The starting design was a nanobody set against a PilZ domain-containing protein from Hyphomicrobiales, with its CDR3 lying along one of the target's strands. Every structure and effect described here was computed, not measured, with each edit judged by how its predicted interface scored.

Target: MEPARTPVERRLSNRTRCSHLAEIKIGANVTIHAIVKDLSGGGAKIQLPRDAWMPRSFVLSIPDKLLYQQAICRWRRGDFAGLEFVADQP

Starting nanobody, numbered sequentially rather than by an antibody scheme: DVQLVESGGGVVQPGGSLRLSCVASGYTSGFLFMGWYRQAPGKEREKVAHITSDGDTYYADSAKGRFTISRDESKNTVYLQMNSLRPEDTAAYYCRAIFRGYIRDYWGQGTLVTVSS

Here is the predicted structure of the unmutated complex.
Amino acid sequence: MEPARTPVERRLSNRTRCSHLAEIKIGANVTIHAIVKDLSGGGAKIQLPRDAWMPRSFVLSIPDKLLYQQAICRWRRGDFAGLEFVADQP
Amino acid sequence: DVQLVESGGGVVQPGGSLRLSCVASGYTSGFLFMGWYRQAPGKEREKVAHITSDGDTYYADSAKGRFTISRDESKNTVYLQMNSLRPEDTAAYYCRAIFRGYIRDYWGQGTLVTVSS
């Protein structure tokens, strides 16, 4: 269920390999920590334990980028998850 | 239980050097992320540097060229080598870590660095 990428899609998507701390905020009281491994305007790939619970939809925070984005988890494989950023109206 | 303990802080003259250490214990696998943060009196806590398990590093602009983050090959200790210290580097310095198999972060209790003549 990981979305396929074509050569054209890679040229149109500015995905950048990175290593930033990300926070997944669940309601007011719970924060899950993960590591962003790549980032684009449309999504991110993050690293967290394969058996860690994570909701399908959440706000992703990347403090180093001053980024707060509504995200949907599109796939999980091993210790990684693929996220799509969606239009937010939290 | 996972613990992070910082050491290496102290009082140093401008232009001097210090090496901070952060020793992690109580975990069964490697870290994913370890970073150094600092908080000067009256200021917000700010990131100084981090290192991830794949060896990537990040430095805040205030630290670039003067500070170096590194890890012990045993992987239980991360260092911050601070050179060319300035009075504005005076702060409490904190270690933060994310470990493999865990979703929360962990913080040390801090070590104080004072740069003054």

The binder's Ile103 and Asp105 hydrogen-bonded through their backbones to target His33, while its Phe33 and Ile98 rested on target Leu21. In CDR2, His50 bonded to the backbone of target Ser19. Salt bridges ringed the site, including binder Asp54 to target Lys37 and framework Lys47 to target Asp64.

The first round made R104N in CDR3, which was inferior to the parent by the score. Arg104 had only grazed target His33, yet the variant could not be placed with confidence. So light a contact does not explain the loss.

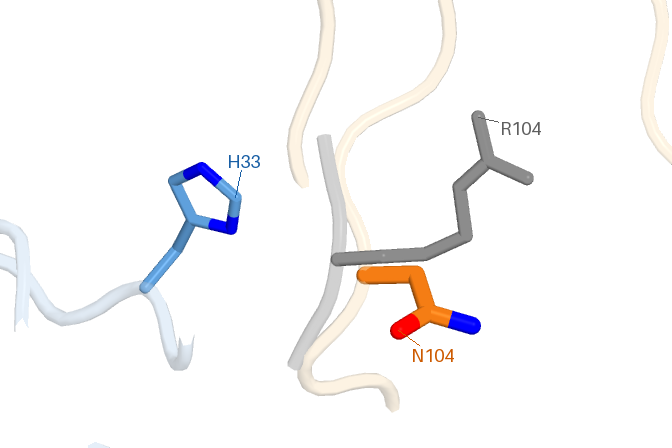
R104N beside target His33, with the old side chain gray, the new one orange and target residues blue. Here and below, any dashes link polar atoms that lie close in one sampled model; the description keeps to bonds found in a majority of the models.

Round two paired I103V with D105H and came out far behind in the prediction. Ile103 had covered target Ile32 and Pro49, and both replaced residues had bonded to target His33. No reliable pose emerged, and neither edit could be blamed separately.

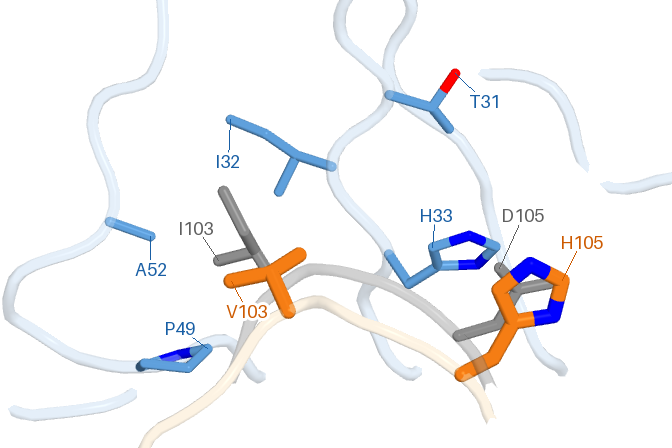
I103V and D105H near target Ile32, His33 and Pro49.

I103N with D105L, in round three, also fell behind. A polar side chain replaced a hydrophobic one and a hydrophobic one replaced an acid, again leaving the binding mode uncertain. The starting design remained the parent.

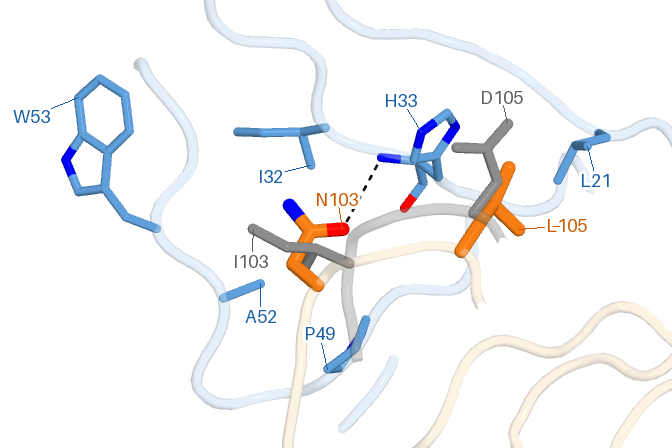
I103N and D105L with target Ile32, His33, Pro49 and Trp53.

In round four, the CDR1 edit L32F was superior by the score and became the parent. Leu32 had scarcely reached target Ile35 and Gln47, whereas the phenyl ring lay against both, along with target His33, Ala34 and Leu48. The broader side chain probably filled space that leucine left open. CDR3 also adjusted, with Tyr102 taking over from Ile103 the backbone pairing with target His33.

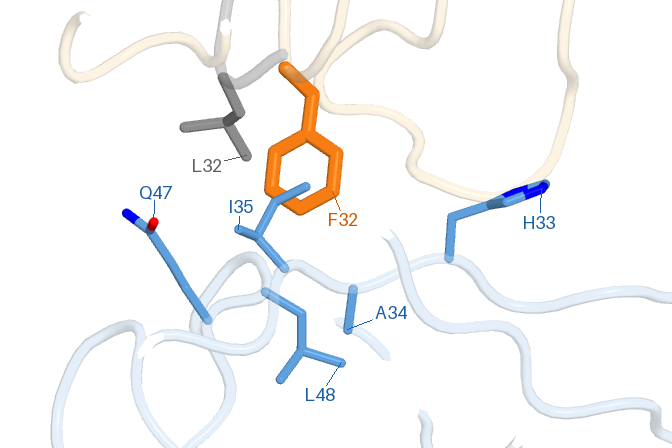
L32F against target His33, Ala34, Ile35, Gln47 and Leu48.

Round five tried T52F in CDR2, and the prediction put it behind. Thr52 had touched target Ile35; the ring added target Ser19, His20 and Leu21. However, binder Phe33 lost target Ile35 and binder Asp56 lost target Ser19, suggesting that the extra bulk displaced its neighbours.

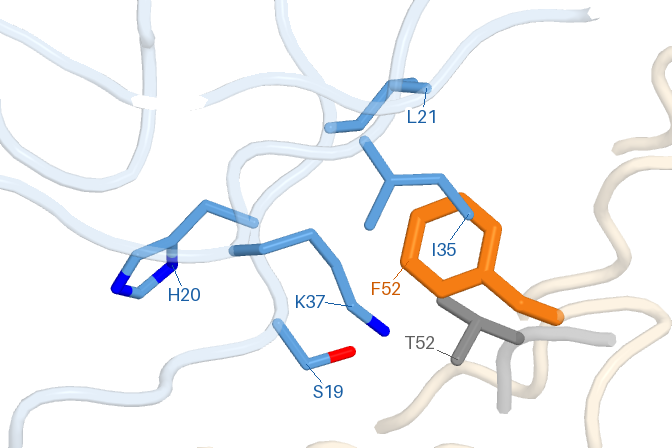
T52F near target Ser19, His20, Leu21 and Ile35.

I98V, the CDR3 edit of round six, proved far inferior by the score. Valine still met target Leu21 and His33, but binder Tyr102 lost its backbone bonds to that histidine, and binder Phe32 traded target Ala34 for Pro49. Removing one carbon apparently changed how the surrounding loops settled.

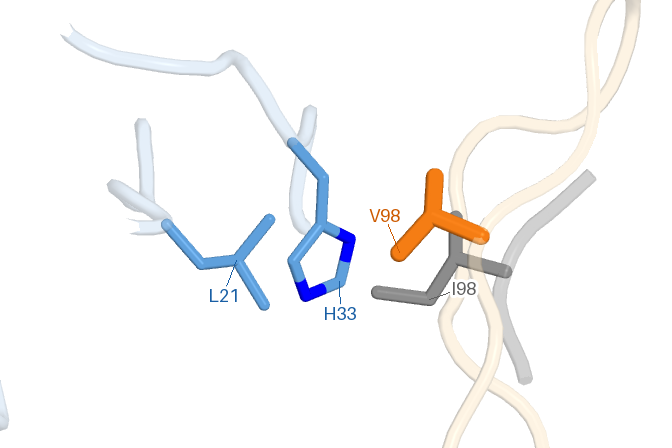
I98V with target Leu21 and His33.

Round seven's D54N came out far behind. Asparagine has nearly the shape of aspartate but no charge, so it could not keep the salt bridge to target Lys37. The model gave no dependable pose, consistent with that charge pair helping to anchor CDR2.

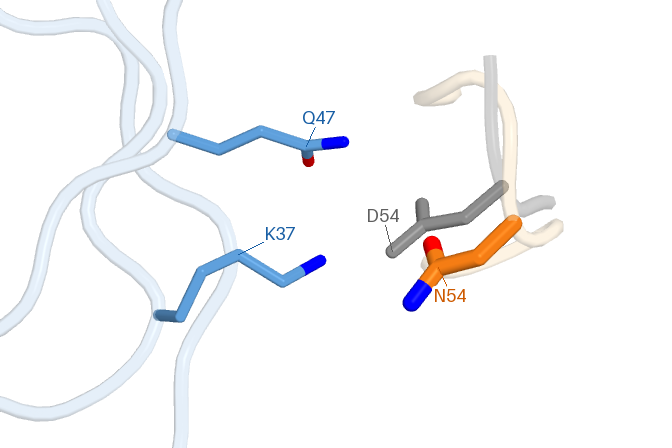
D54N beside target Lys37 and Gln47.

Round eight combined H50Y and Y102W, and the pair was far inferior. His50 had bonded to target Ser19, while Tyr102 had covered target Ile32, Pro49 and Ala52 and bonded to His33 and Trp53. Either larger ring might have crowded its site, but no trustworthy pose was available to check.

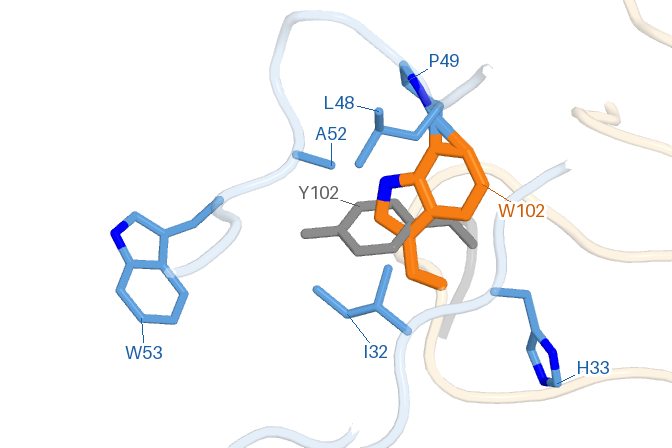
Y102W among target Ile32, His33, Pro49, Ala52 and Trp53.

With I98L, round nine landed behind the parent. Leucine kept target Leu21 and His33 and reached Ile35 as well, but binder Phe32 and Thr52 both lost their hold on that isoleucine. Taken with the valine result, this suggested that the position depended on isoleucine's particular length and branching.

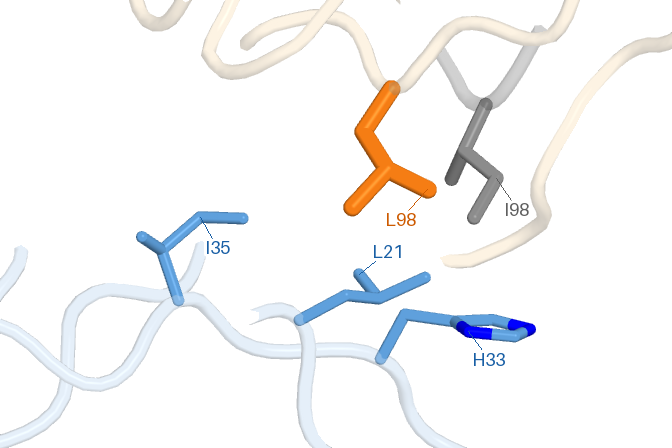
I98L with target Leu21, His33 and Ile35.

Round ten made I103T, which was about level by the score. Ile103 had retained only a backbone bond to target His33. Threonine added packing on target Ile32 and Pro49 and reclaimed the backbone pairing from binder Tyr102, an exchange that seemed to cancel out. The parent stayed.

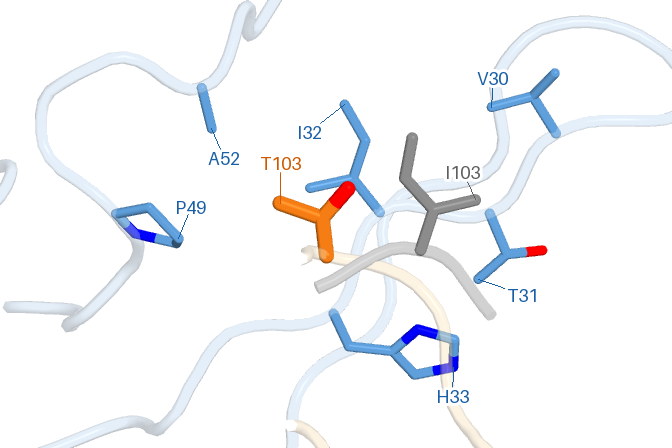
I103T alongside target Ile32, His33 and Pro49.

Y102M trailed in the prediction in round eleven. Methionine made no lasting contact where tyrosine had both packed and hydrogen-bonded. A flexible chain was presumably a poor substitute for a flat ring over target Ile32, Pro49 and Ala52.

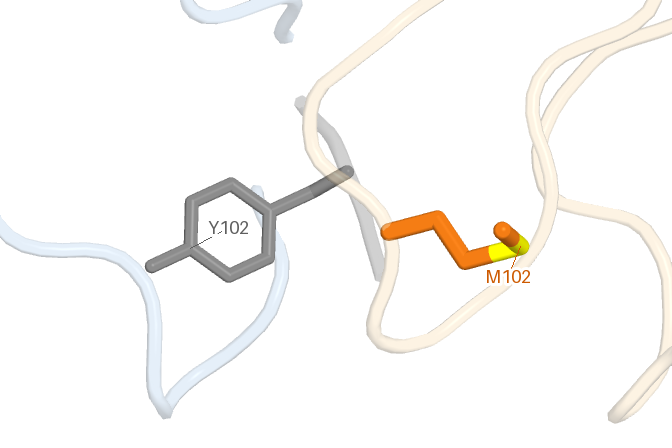
Y102M, with the old binder laid onto the new pose and no target residue near enough to draw.

Round twelve brought G101Y and I103S together, and they came out ahead, giving a new parent. Gly101 had made no stable contact. Tyr101 now covered target Ile32, Pro49 and Ala52 and paired backbones with target His33, the role Tyr102 had held. Ser103 preserved isoleucine's backbone bond to that histidine. The ring may have fitted better from its new position, though neither edit was tested alone.

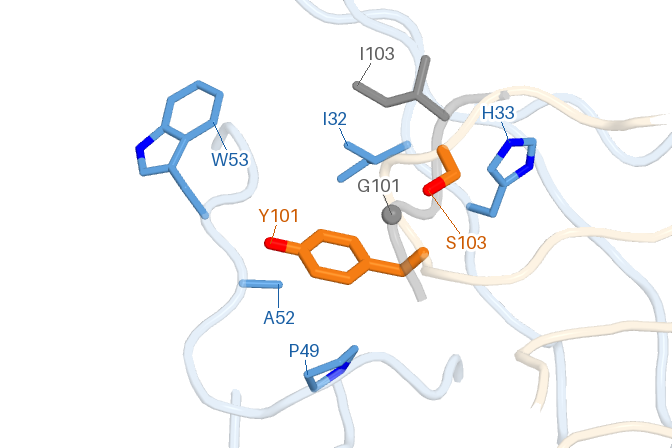
G101Y and I103S near target Ile32, His33, Pro49 and Ala52, with the old binder laid onto the new pose.

In round thirteen, Y58S in CDR2 was superior by the score and was carried forward. Tyr58 had only brushed target Ser19 and His20, and serine just brushed Ser19. Binder His50 gained packing on target Ser19, so removing the ring perhaps let CDR2 sit closer.

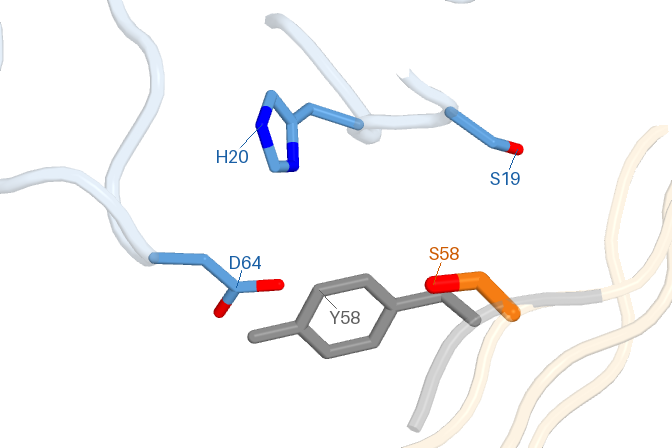
Y58S near target Ser19, His20 and Asp64.

Round fourteen's Y102S finished far behind. By then Tyr102 merely skimmed target Thr31 and Ile32, but with serine in its place, neighbouring Tyr101 lost its packing on target Ile32 and its backbone pairing with target His33. The ring at 102 probably helped hold the loop in shape.

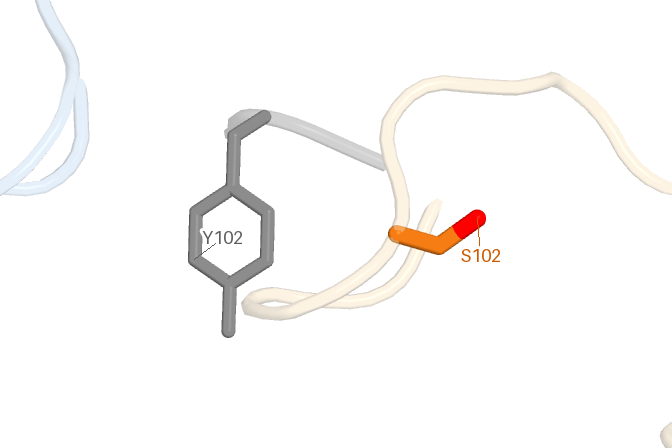
Y102S, with the old binder laid onto the new pose and no target residue within drawing range.

F32Y and Y102L, combined in round fifteen, were far inferior by the score. The pose shifted: Tyr32 left target His33, Ala34 and Ile35 for Gln47, Leu48 and Pro49, and hydrogen-bonded to target Asp79. Leu102 hardly met target Pro49, and binder Tyr101 lost target Ile32. The new hydroxyl may have drawn CDR1 away, but losing the ring at 102 could also account for the result.

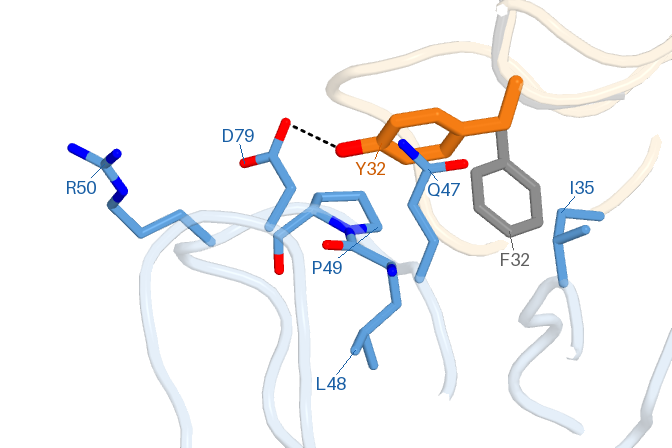
F32Y near target Ile35, Gln47, Pro49 and Asp79, with the old binder laid onto the new pose.

Round sixteen made H50L, which the prediction placed far behind. His50 had packed against target Ser19 and hydrogen-bonded to both its backbone and its side chain. Leucine's side chain can form no such bonds, a likely reason that no convincing pose was found.

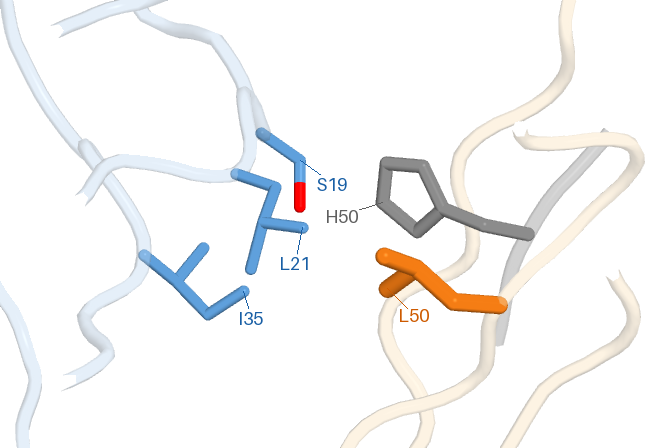
H50L with target Ser19, Leu21 and Ile35.

The best design was the parent from round thirteen, carrying L32F, Y58S, G101Y and I103S. It was far superior to the start by the score, and its interface was predicted with confidence.

Final sequence: DVQLVESGGGVVQPGGSLRLSCVASGYTSGFFFMGWYRQAPGKEREKVAHITSDGDTSYADSAKGRFTISRDESKNTVYLQMNSLRPEDTAAYYCRAIFRYYSRDYWGQGTLVTVSS

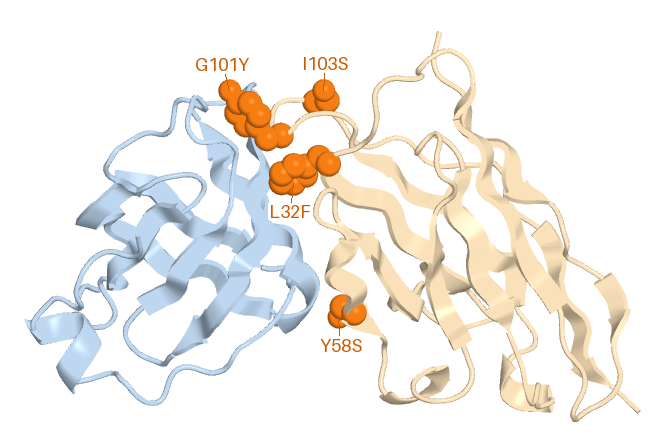
The final complex, with the target pale blue, the binder pale orange and side chains changed from the start as orange spheres.

The predictions favored a binder that gripped the target strand around His33 with both backbone bonds and shaped hydrophobic side chains. That meant phenylalanine at binder position 32 over target His33, Ala34 and Ile35, and isoleucine at 98 on target Leu21 and His33. It also meant tyrosine at 101 over target Ile32, Pro49 and Ala52, apparently supported by a second tyrosine at 102. Binder position 103 bonded through its backbone and tolerated a small polar residue.

On the CDR2 side, the favored residues were histidine at 50 for target Ser19, an acid at 54 for target Lys37, and compact side chains at 52 and 58. The predictions argued against neutralizing binder Asp54, replacing His50 or Arg104, or adding bulk at 52. They also disfavored even conservative swaps at binder Ile98, and removing Tyr102 just because it made little direct contact.